Biochemist: The target is the nucleoside triphosphatase NudI from Hyphomicrobiales, with this sequence: MSEPVVTASALLVNESGQVLFGLRADWKKAWPGHWDAIGGRVEPDETPDDAMGREVHEEAGVMPTEFLWLDCVPERRPDVYGDALHHVYAVTAWTGGVPESVCDEHTEIGWFAPEELDALTNLADIDYVRLAGVATRQRQAVSGG

The starting design is a 63-residue minibinder: GLEEILAGMTAAELVELYKATFRALRRSTSPRERKRLKALLASIFVHHAVAIKRERREARGEQ

Structure prediction before any mutation:
Amino acid sequence: MSEPVVTASALLVNESGQVLFGLRADWKKAWPGHWDAIGGRVEPDETPDDAMGREVHEEAGVMPTEFLWLDCVPERRPDVYGDALHHVYAVTAWTGGVPESVCDEHTEIGWFAPEELDALTNLADIDYVRLAGVATRQRQAVSGG
Amino acid sequence: GLEEILAGMTAAELVELYKATFRALRRSTSPRERKRLKALLASIFVHHAVAIKRERREARGEQ
């Protein structure tokens, strides 16, 4: 029996309230050609918090410095992609400059307002519309006090 | 015991328990407690995988 998969995903939120997403490469087994949050599998011996920071660095070239765990959501197509639990974080501050695509796992990256995500036909998880909204509000709450 | 309790829970209940356990892990500073909570998270997730498969079969009418 294969081991269940745990992932950690980051919703990087800029000062304009837009959230960073990557277009998954066509060779990816799960959700190829779909917009997805930056993130990946939690490795042995690391926590979801650790995996989130590592994946953001590996995929977007920046290091989170302020972040909040938002939710853990199950894989919406376990019949196709297997069972998984996805931890989702809001990342509201980072170092290392402007996030950019620094690996081959995404063919493109982009900044989306939450309502723009709702219009996509190729979003990997519809929960990202809700969670992007939460993350944007979290960014506003931190700045507004 | 614990394993019997987890085995009787729905997938949705297990997700909520997982989230509560993860919150506790994030607050913990004790290495022994953190190790125990990580083991508990792993056990909850294994039972979630079982519950998901069972509930999918029931939703489709398969046995």
């Amino acid at each position: 029996m294969s081991e269940p998969v745990v992932t950690a995903s980051a919703l990087l939120v800029n000062e304009s309230g837009q959230v960073l997403f990557g277009l998954r490469a066509d060779w990816k087994k799960a959700w190829p050609g779909h917009w997805d949050a930056i993130g990946g599998r939690v490795e042995p011996d690391e926590t979801p918090d650790d995996a989130m920071g590592r994946e953001v660095h590996e995929e977007a070239g920046v290091m989170p410095t302020e972040f909040l765990w938002l939710d853990c959501v199950p894989e919406r197509r376990p019949d196709v992609y297997g069972d998984a639990l996805h931890h989702v974080y809001a990342v509201t501050a980072w170092t290392g400059g402007v996030p950019e695509s620094v690996c081959d796992e995404h063919t493109e990256i982009g900044w989306f307002a939450p309502e723009e995500l709702d219009a996509l036909t190729n979003l990997a998880d519809i929960d990202y519309v809700r969670l992007a909204g939460v993350a944007t509000r979290q960014r506003q709450a931190v700045s507004g006090g | 015991g614990l394993e019997e309790i987890l085995a009787g829970m729905t997938a949705a209940e297990l997700v909520e328990l997982y989230k509560a356990t993860f919150r506790a892990l994030r607050r913990s500073t004790s290495p022994r407690e953190r190790k125990r909570l990580k083991a508990l998270l792993a056990s909850i997730f294994v039972h979630h995988a079982v519950a998901i498969k069972r509930e999918r079969r029931e939703a489709r009418g398969e046995q």

How does it sit on the target?

Structural biologist: All the structures and effects here come from computation, not from experiment. The binder uses its second and third helices. On helix 2, V15 meets target P74, and Y18 lies against C72, L85 and H87, hydrogen-bonding to the histidine. Binder K19, F22, R23 and R26 surround target W69, with salt bridges from K19 to D71 and from R26 to D49. On helix 3, F45 covers target P4, V5, A84 and L85, A49 meets D83, and I52 and R56 reach P78.

Biochemist: With that as the baseline, what does Y18→L do?

Structural biologist: It is predicted to bind worse and is not kept. The tyrosine spans target strand residues C72, L85 and H87, whereas the leucine mutant cannot be placed reliably. A shorter, branched side chain may be a poor substitute for the flat ring.

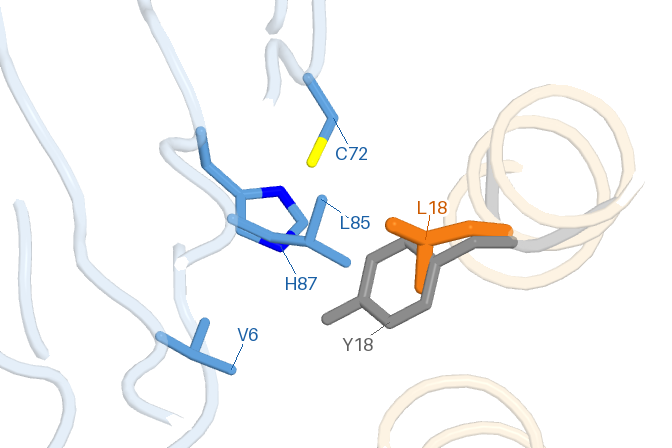
Y18→L overlaid on the baseline pose, with the old side chain in gray, the new one in orange and target V6, C72, L85 and H87 in blue. Each close-up shows one of several predicted models, with close polar atoms joined by dashes; the text counts only contacts that most of the models share.

Biochemist: What about F22→I/R23→L?

Structural biologist: The predicted effect is negative, so the baseline stands. Both original residues touch target W69, and F22 also reaches P48 and H87. The mutant has no dependable pose. Losing the aromatic ring is a plausible cause, but the two mutations cannot be separated.

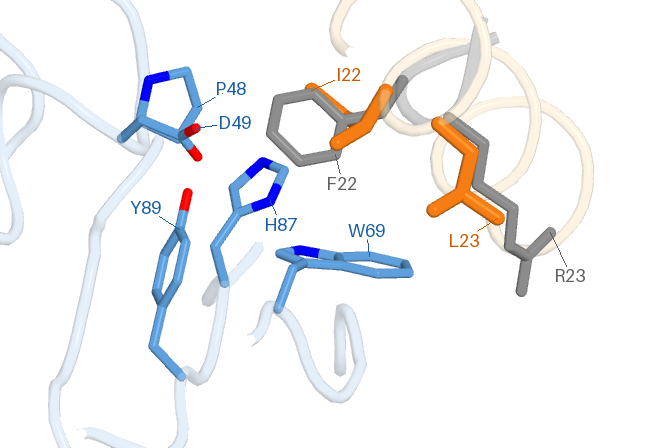
F22→I/R23→L overlaid on the baseline pose, near target P48, W69 and H87.

Biochemist: And H48→F, on helix 3?

Structural biologist: Predicted binding is greatly improved, and this becomes the baseline. Histidine only grazes target P74 and L85, while phenylalanine settles against L85, probably because a nonpolar ring suits leucine better. Neighbouring contacts shift too: binder R56 gains a salt bridge to target D83, A49 moves from D83 to P4, and I52 leaves P78.

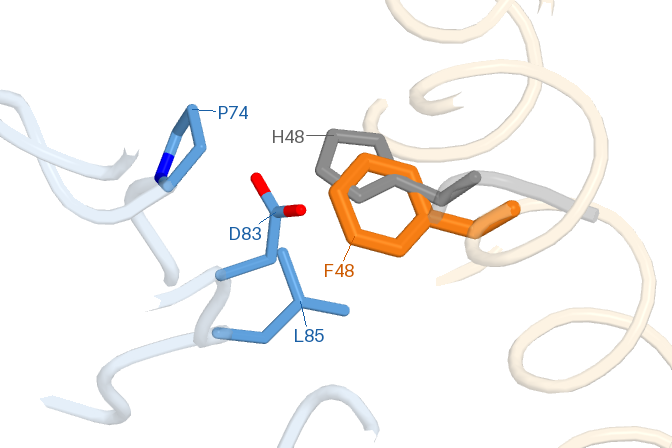
H48→F with target P74, D83 and L85.

Biochemist: How does L25→F/F45→E/A49→V fare?

Structural biologist: It is predicted to bind far better, and all three mutations carry forward. On helix 2, F25 reaches target loop residue T47, where leucine has no lasting contact. V49 touches target E3 as well as P4. E45 keeps P4 but gives up V5, V6 and L85, and binder Y18 loses its hold on H87. The added packing may outweigh those losses, though no single mutation can take the credit.

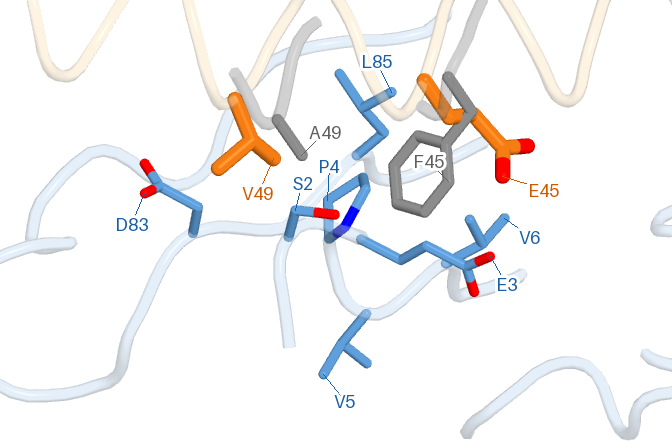
F45→E and A49→V with target E3, P4, V5, V6 and L85.

Biochemist: What happens with R26→Q/E45→A/V49→A?

Structural biologist: Predicted binding is reduced, and the mutant is dropped. Q26 stays on target W69 but replaces the D49 salt bridge with a hydrogen bond. Both alanines touch target P4, and position 49 loses E3. Either loss could contribute, even though binder Y18 regains H87.

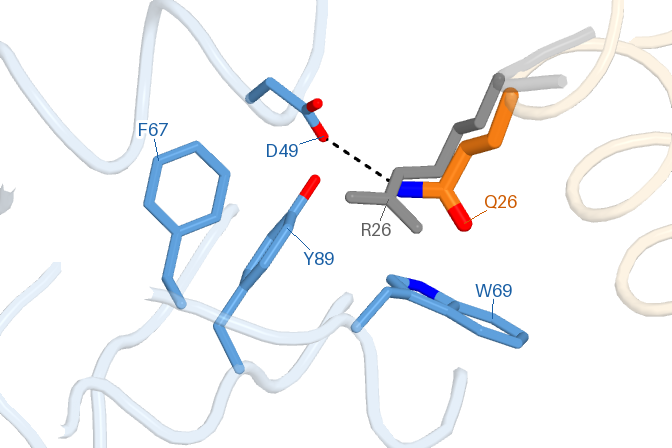
R26→Q with target D49, F67, W69 and Y89.

Biochemist: And R34→K?

Structural biologist: Predicted binding is essentially unchanged, so R34 stays. Neither side chain holds a steady target contact from this part of helix 3, and the charge is preserved.

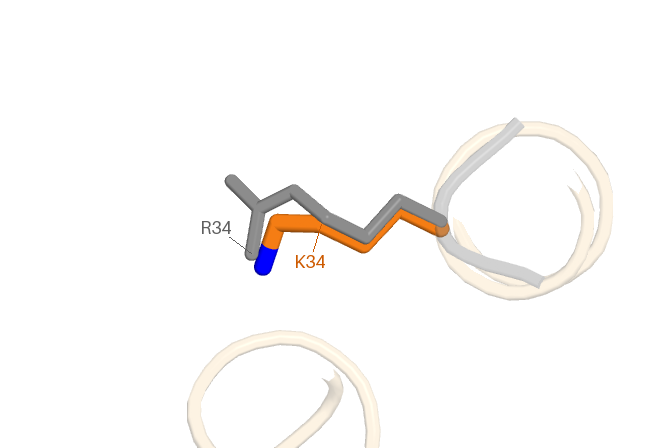
R34→K, with no target residue near enough to show.

Biochemist: What does V49→S do?

Structural biologist: The predicted effect is about neutral, and the baseline keeps valine. Serine trades packing against target E3 and P4 for a hydrogen bond to D83, while binder V15, R23 and F48 pick up contacts. These changes may roughly balance.

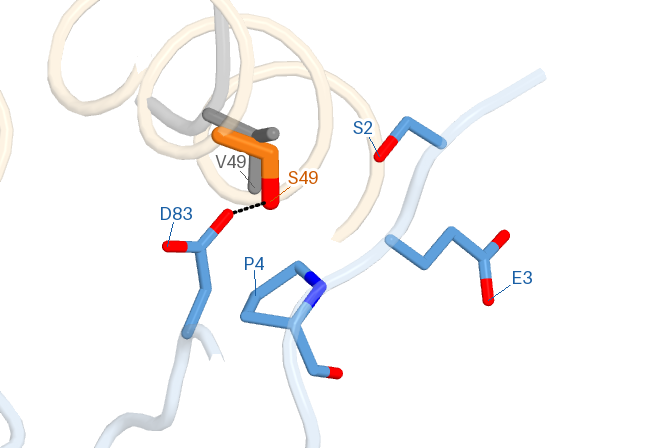
V49→S with target S2, E3, P4 and D83.

Biochemist: How about A7→R/R26→Q/E45→A?

Structural biologist: It is predicted to bind about as well as the baseline and is not adopted. Position 7, on helix 1, has no stable target contact either way. Q26 again hydrogen-bonds to target D49, and A45 rests on P4. The earlier mutant sharing those two mutations also had V49→A, so shrinking the valine may explain its decline, provided R7 contributes little here.

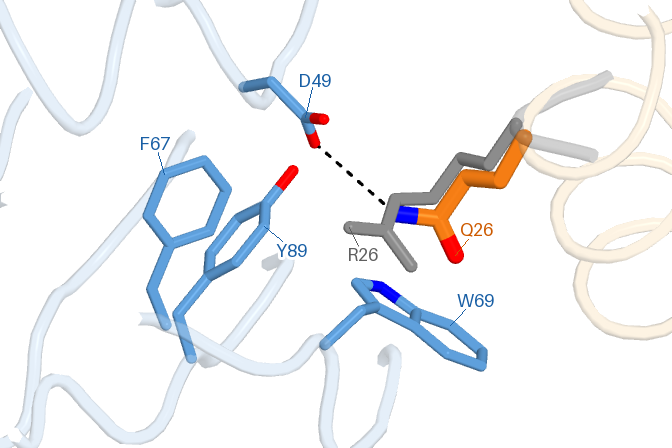
R26→Q beside target D49, F67, W69 and Y89.

Biochemist: And Y18→L/R23→I/E45→D?

Structural biologist: The predicted effect is strongly negative, and none is kept. In the baseline, Y18 lies on target C72 and L85, R23 brushes W69, and E45 touches P4. No reliable bound arrangement emerges for the mutant. Y18→L is a likely contributor, given its effect alone, but the others may add to it.

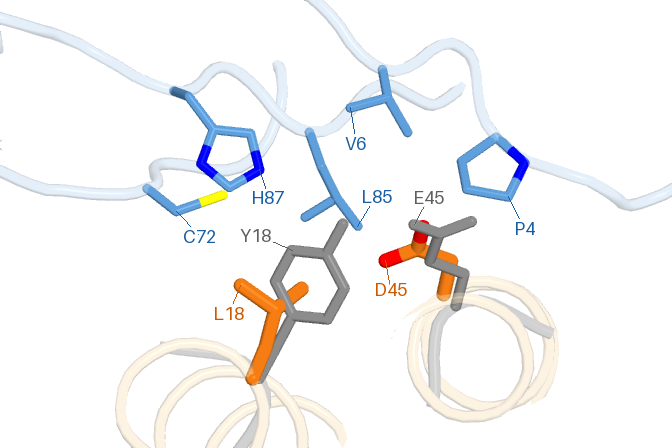
Y18→L and E45→D with target P4, V6, C72, L85 and H87.

Biochemist: What comes of E45→A/I52→G?

Structural biologist: The predicted effect is positive, making this the new baseline. A45 retains target P4, and G52 gives up only a glancing contact with D83. On helix 2, V15 now meets target P74, and Y18 recovers its packing and hydrogen bond with H87. Smaller side chains on helix 3 may let the binder seat better, but neither mutation is tested alone, and the earlier mutants containing E45→A show no gain.

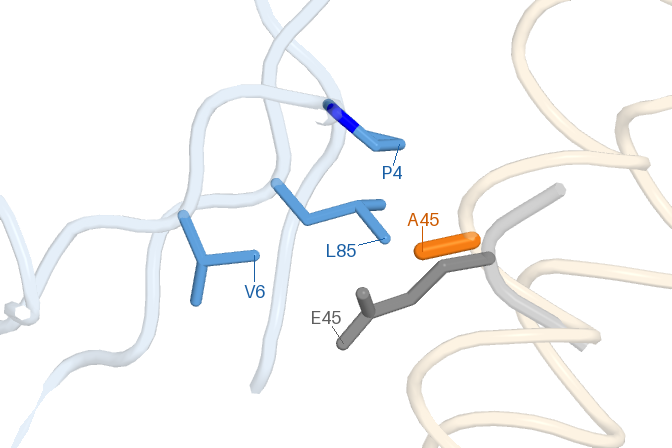
E45→A with target P4, V6 and L85.

Biochemist: What about K38→R/F48→M?

Structural biologist: That mutant is predicted to bind worse and is set aside. Arginine preserves the lysine's hydrogen bond to the backbone of target P44. Methionine keeps target L85 but loses the contact that F48 now has with P74. I suspect the flexible chain covers that patch less well than a ring, although the pairing leaves this uncertain.

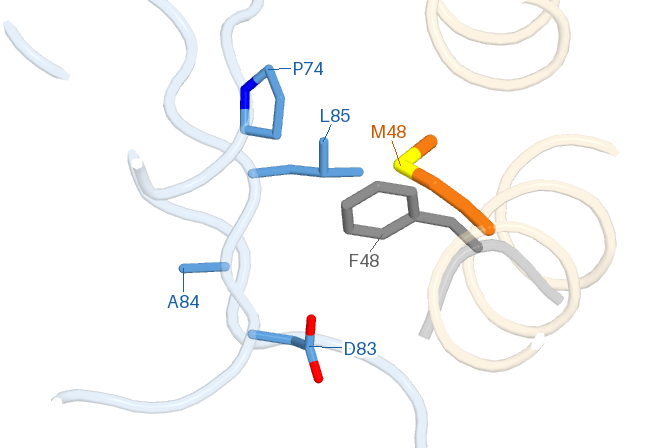
F48→M with target P74, D83, A84 and L85.

Biochemist: How does R26→H compare?

Structural biologist: Predicted binding is about the same, so arginine remains. Histidine loses the salt bridge to target D49 and the contact with W69, but it touches and hydrogen-bonds to D49. The salt bridge appears dispensable.

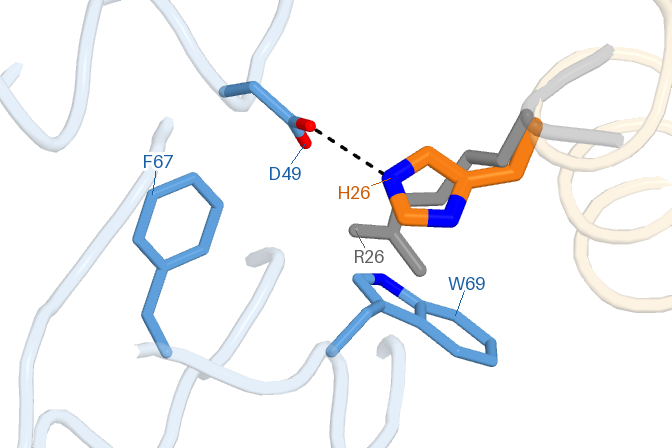
R26→H with target D49, F67 and W69.

Biochemist: And R26→M/R34→Y?

Structural biologist: There is little predicted effect, and the baseline holds. Methionine lies against target W69, as arginine does, without pairing with D49. Position 34 only skims target T47 with either side chain, which may be why it tolerates such different chemistry.

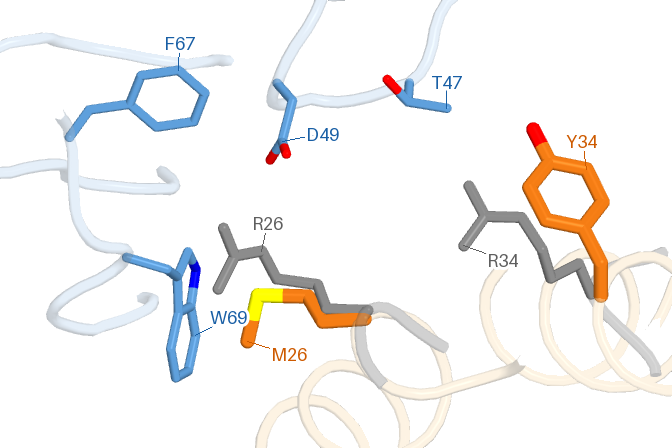
R26→M/R34→Y with target T47, D49, F67 and W69.

Biochemist: What does Y18→S/K19→H do?

Structural biologist: Predicted binding is sharply reduced, so both are discarded. The mutant has no trustworthy placement. Serine is too small to cover target C72, L85 and H87 as Y18 does. Histidine, shorter than lysine and mostly neutral, is unlikely to reproduce K19's salt bridge to D71 and its packing along W69 and C72. Either or both could be responsible.

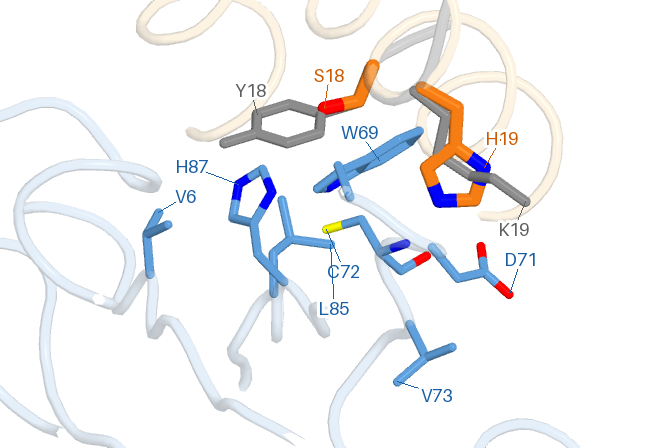
Y18→S/K19→H overlaid on the baseline pose, near target W69, D71, C72, L85 and H87.

Biochemist: And Y18→F?

Structural biologist: Predicted binding is effectively unchanged, and tyrosine stays. Phenylalanine covers the same target residues, C72, L85 and H87, without the hydrogen bond. Set beside the leucine result, this suggests that the aromatic ring matters and the hydroxyl adds little.

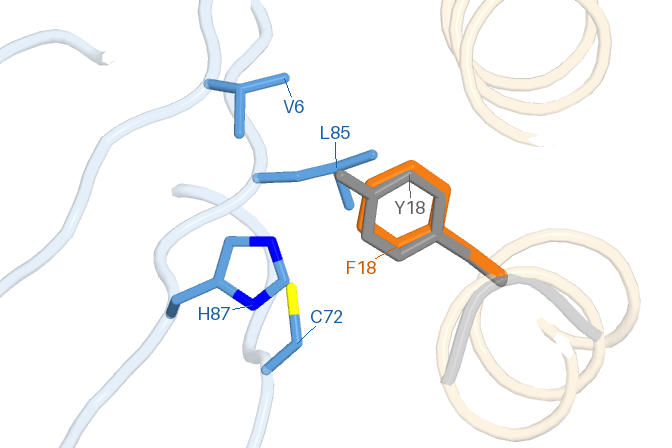
Y18→F with target V6, C72, L85 and H87.

Biochemist: How does V15→K/K19→Y/F48→R fare?

Structural biologist: It is predicted to bind far worse and goes no further. In the baseline, V15 and F48 share target P74, F48 also covers L85, and K19 pairs with D71. The mutations put charges at two nonpolar contacts and remove the charge facing D71. That could explain the result, but there is no credible mutant pose to check it against.

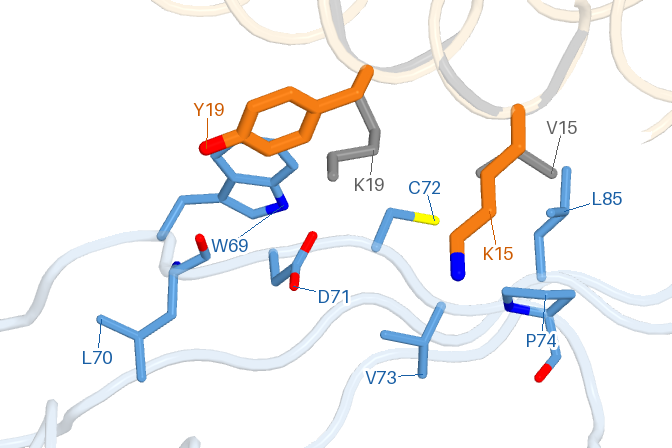
V15→K and K19→Y overlaid on the baseline pose, near target W69, D71, C72 and P74.

Biochemist: What about R26→E/K53→T?

Structural biologist: The predicted effect is roughly neutral, and neither is adopted. Glutamate puts a negative charge near target D49 in place of the salt bridge, while position 53 hardly reaches D83 before or after. Binder F48 gains a contact with D83, but the contacts do not really explain why the expected repulsion costs so little.

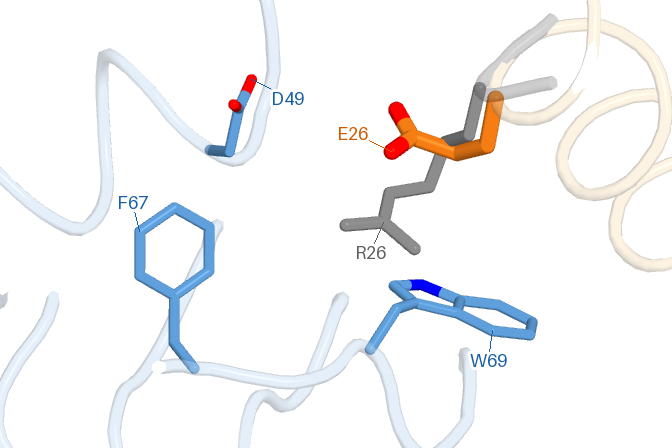
R26→E with target D49, F67 and W69.

Biochemist: And K38→S/A45→F/V49→A?

Structural biologist: Predicted binding is about unchanged, leaving the baseline in place. S38 loses the hydrogen bond to the backbone of target P44. F45 extends from P4 onto V5, V6 and L85, A49 keeps P4 and D83, and binder V46 slips off P4. The ring's extra packing may offset the losses.

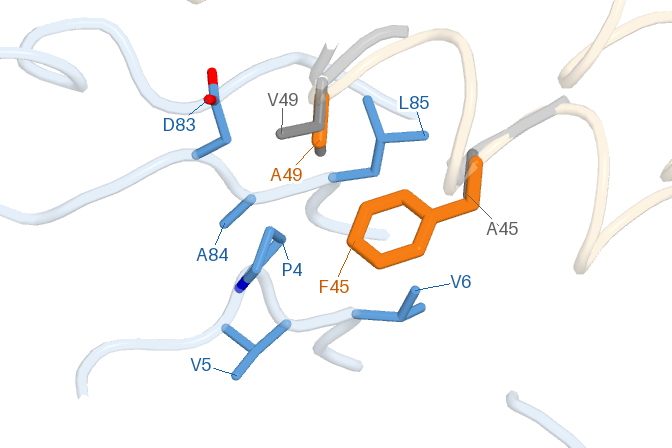
A45→F and V49→A with target P4, V5, V6, D83 and L85.

Biochemist: Which design comes out best overall?

Structural biologist: The one carrying L25→F/F45→A/H48→F/A49→V/I52→G relative to the start. It is predicted to bind far better than the starting design, and its interface is modelled with confidence. Its sequence is: GLEEILAGMTAAELVELYKATFRAFRRSTSPRERKRLKALLASIAVHFVVAGKRERREARGEQ

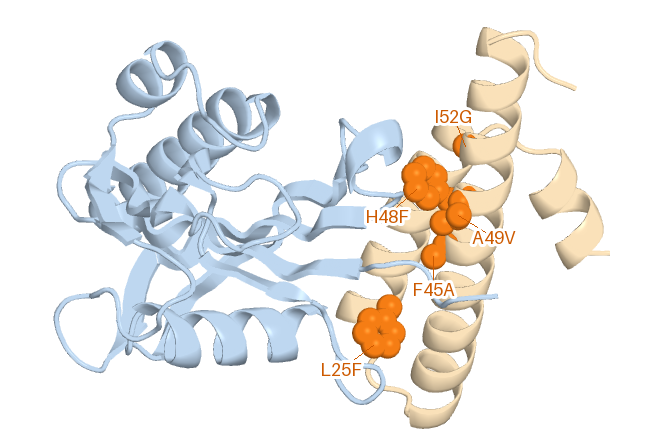
The whole final complex, with the target in pale blue, the binder in pale orange and side chains that differ from the start as orange spheres.

Biochemist: So what does this target want from a binder?

Structural biologist: The predictions favor aromatic packing on its strands. The clearest cases are tyrosine or phenylalanine at binder position 18, over target C72, L85 and H87, and phenylalanine at 48, against P74 and L85. They also support keeping binder F22 on W69, K19 opposite D71 and V15 on P74, though that evidence comes from combined mutations.

Around this core, the favored design has F25 reaching target T47, V49 beside P4 and D83, and small residues at 45 and 52, all introduced in combinations. Binder positions 26 and 34 accept varied chemistry, and serine is tolerated at 49, so a visible contact is not always a needed one. The predictions argue against removing the rings at 18, 22 or 48, and against placing charges beside target P74 and L85 while giving up the lysine that pairs with D71.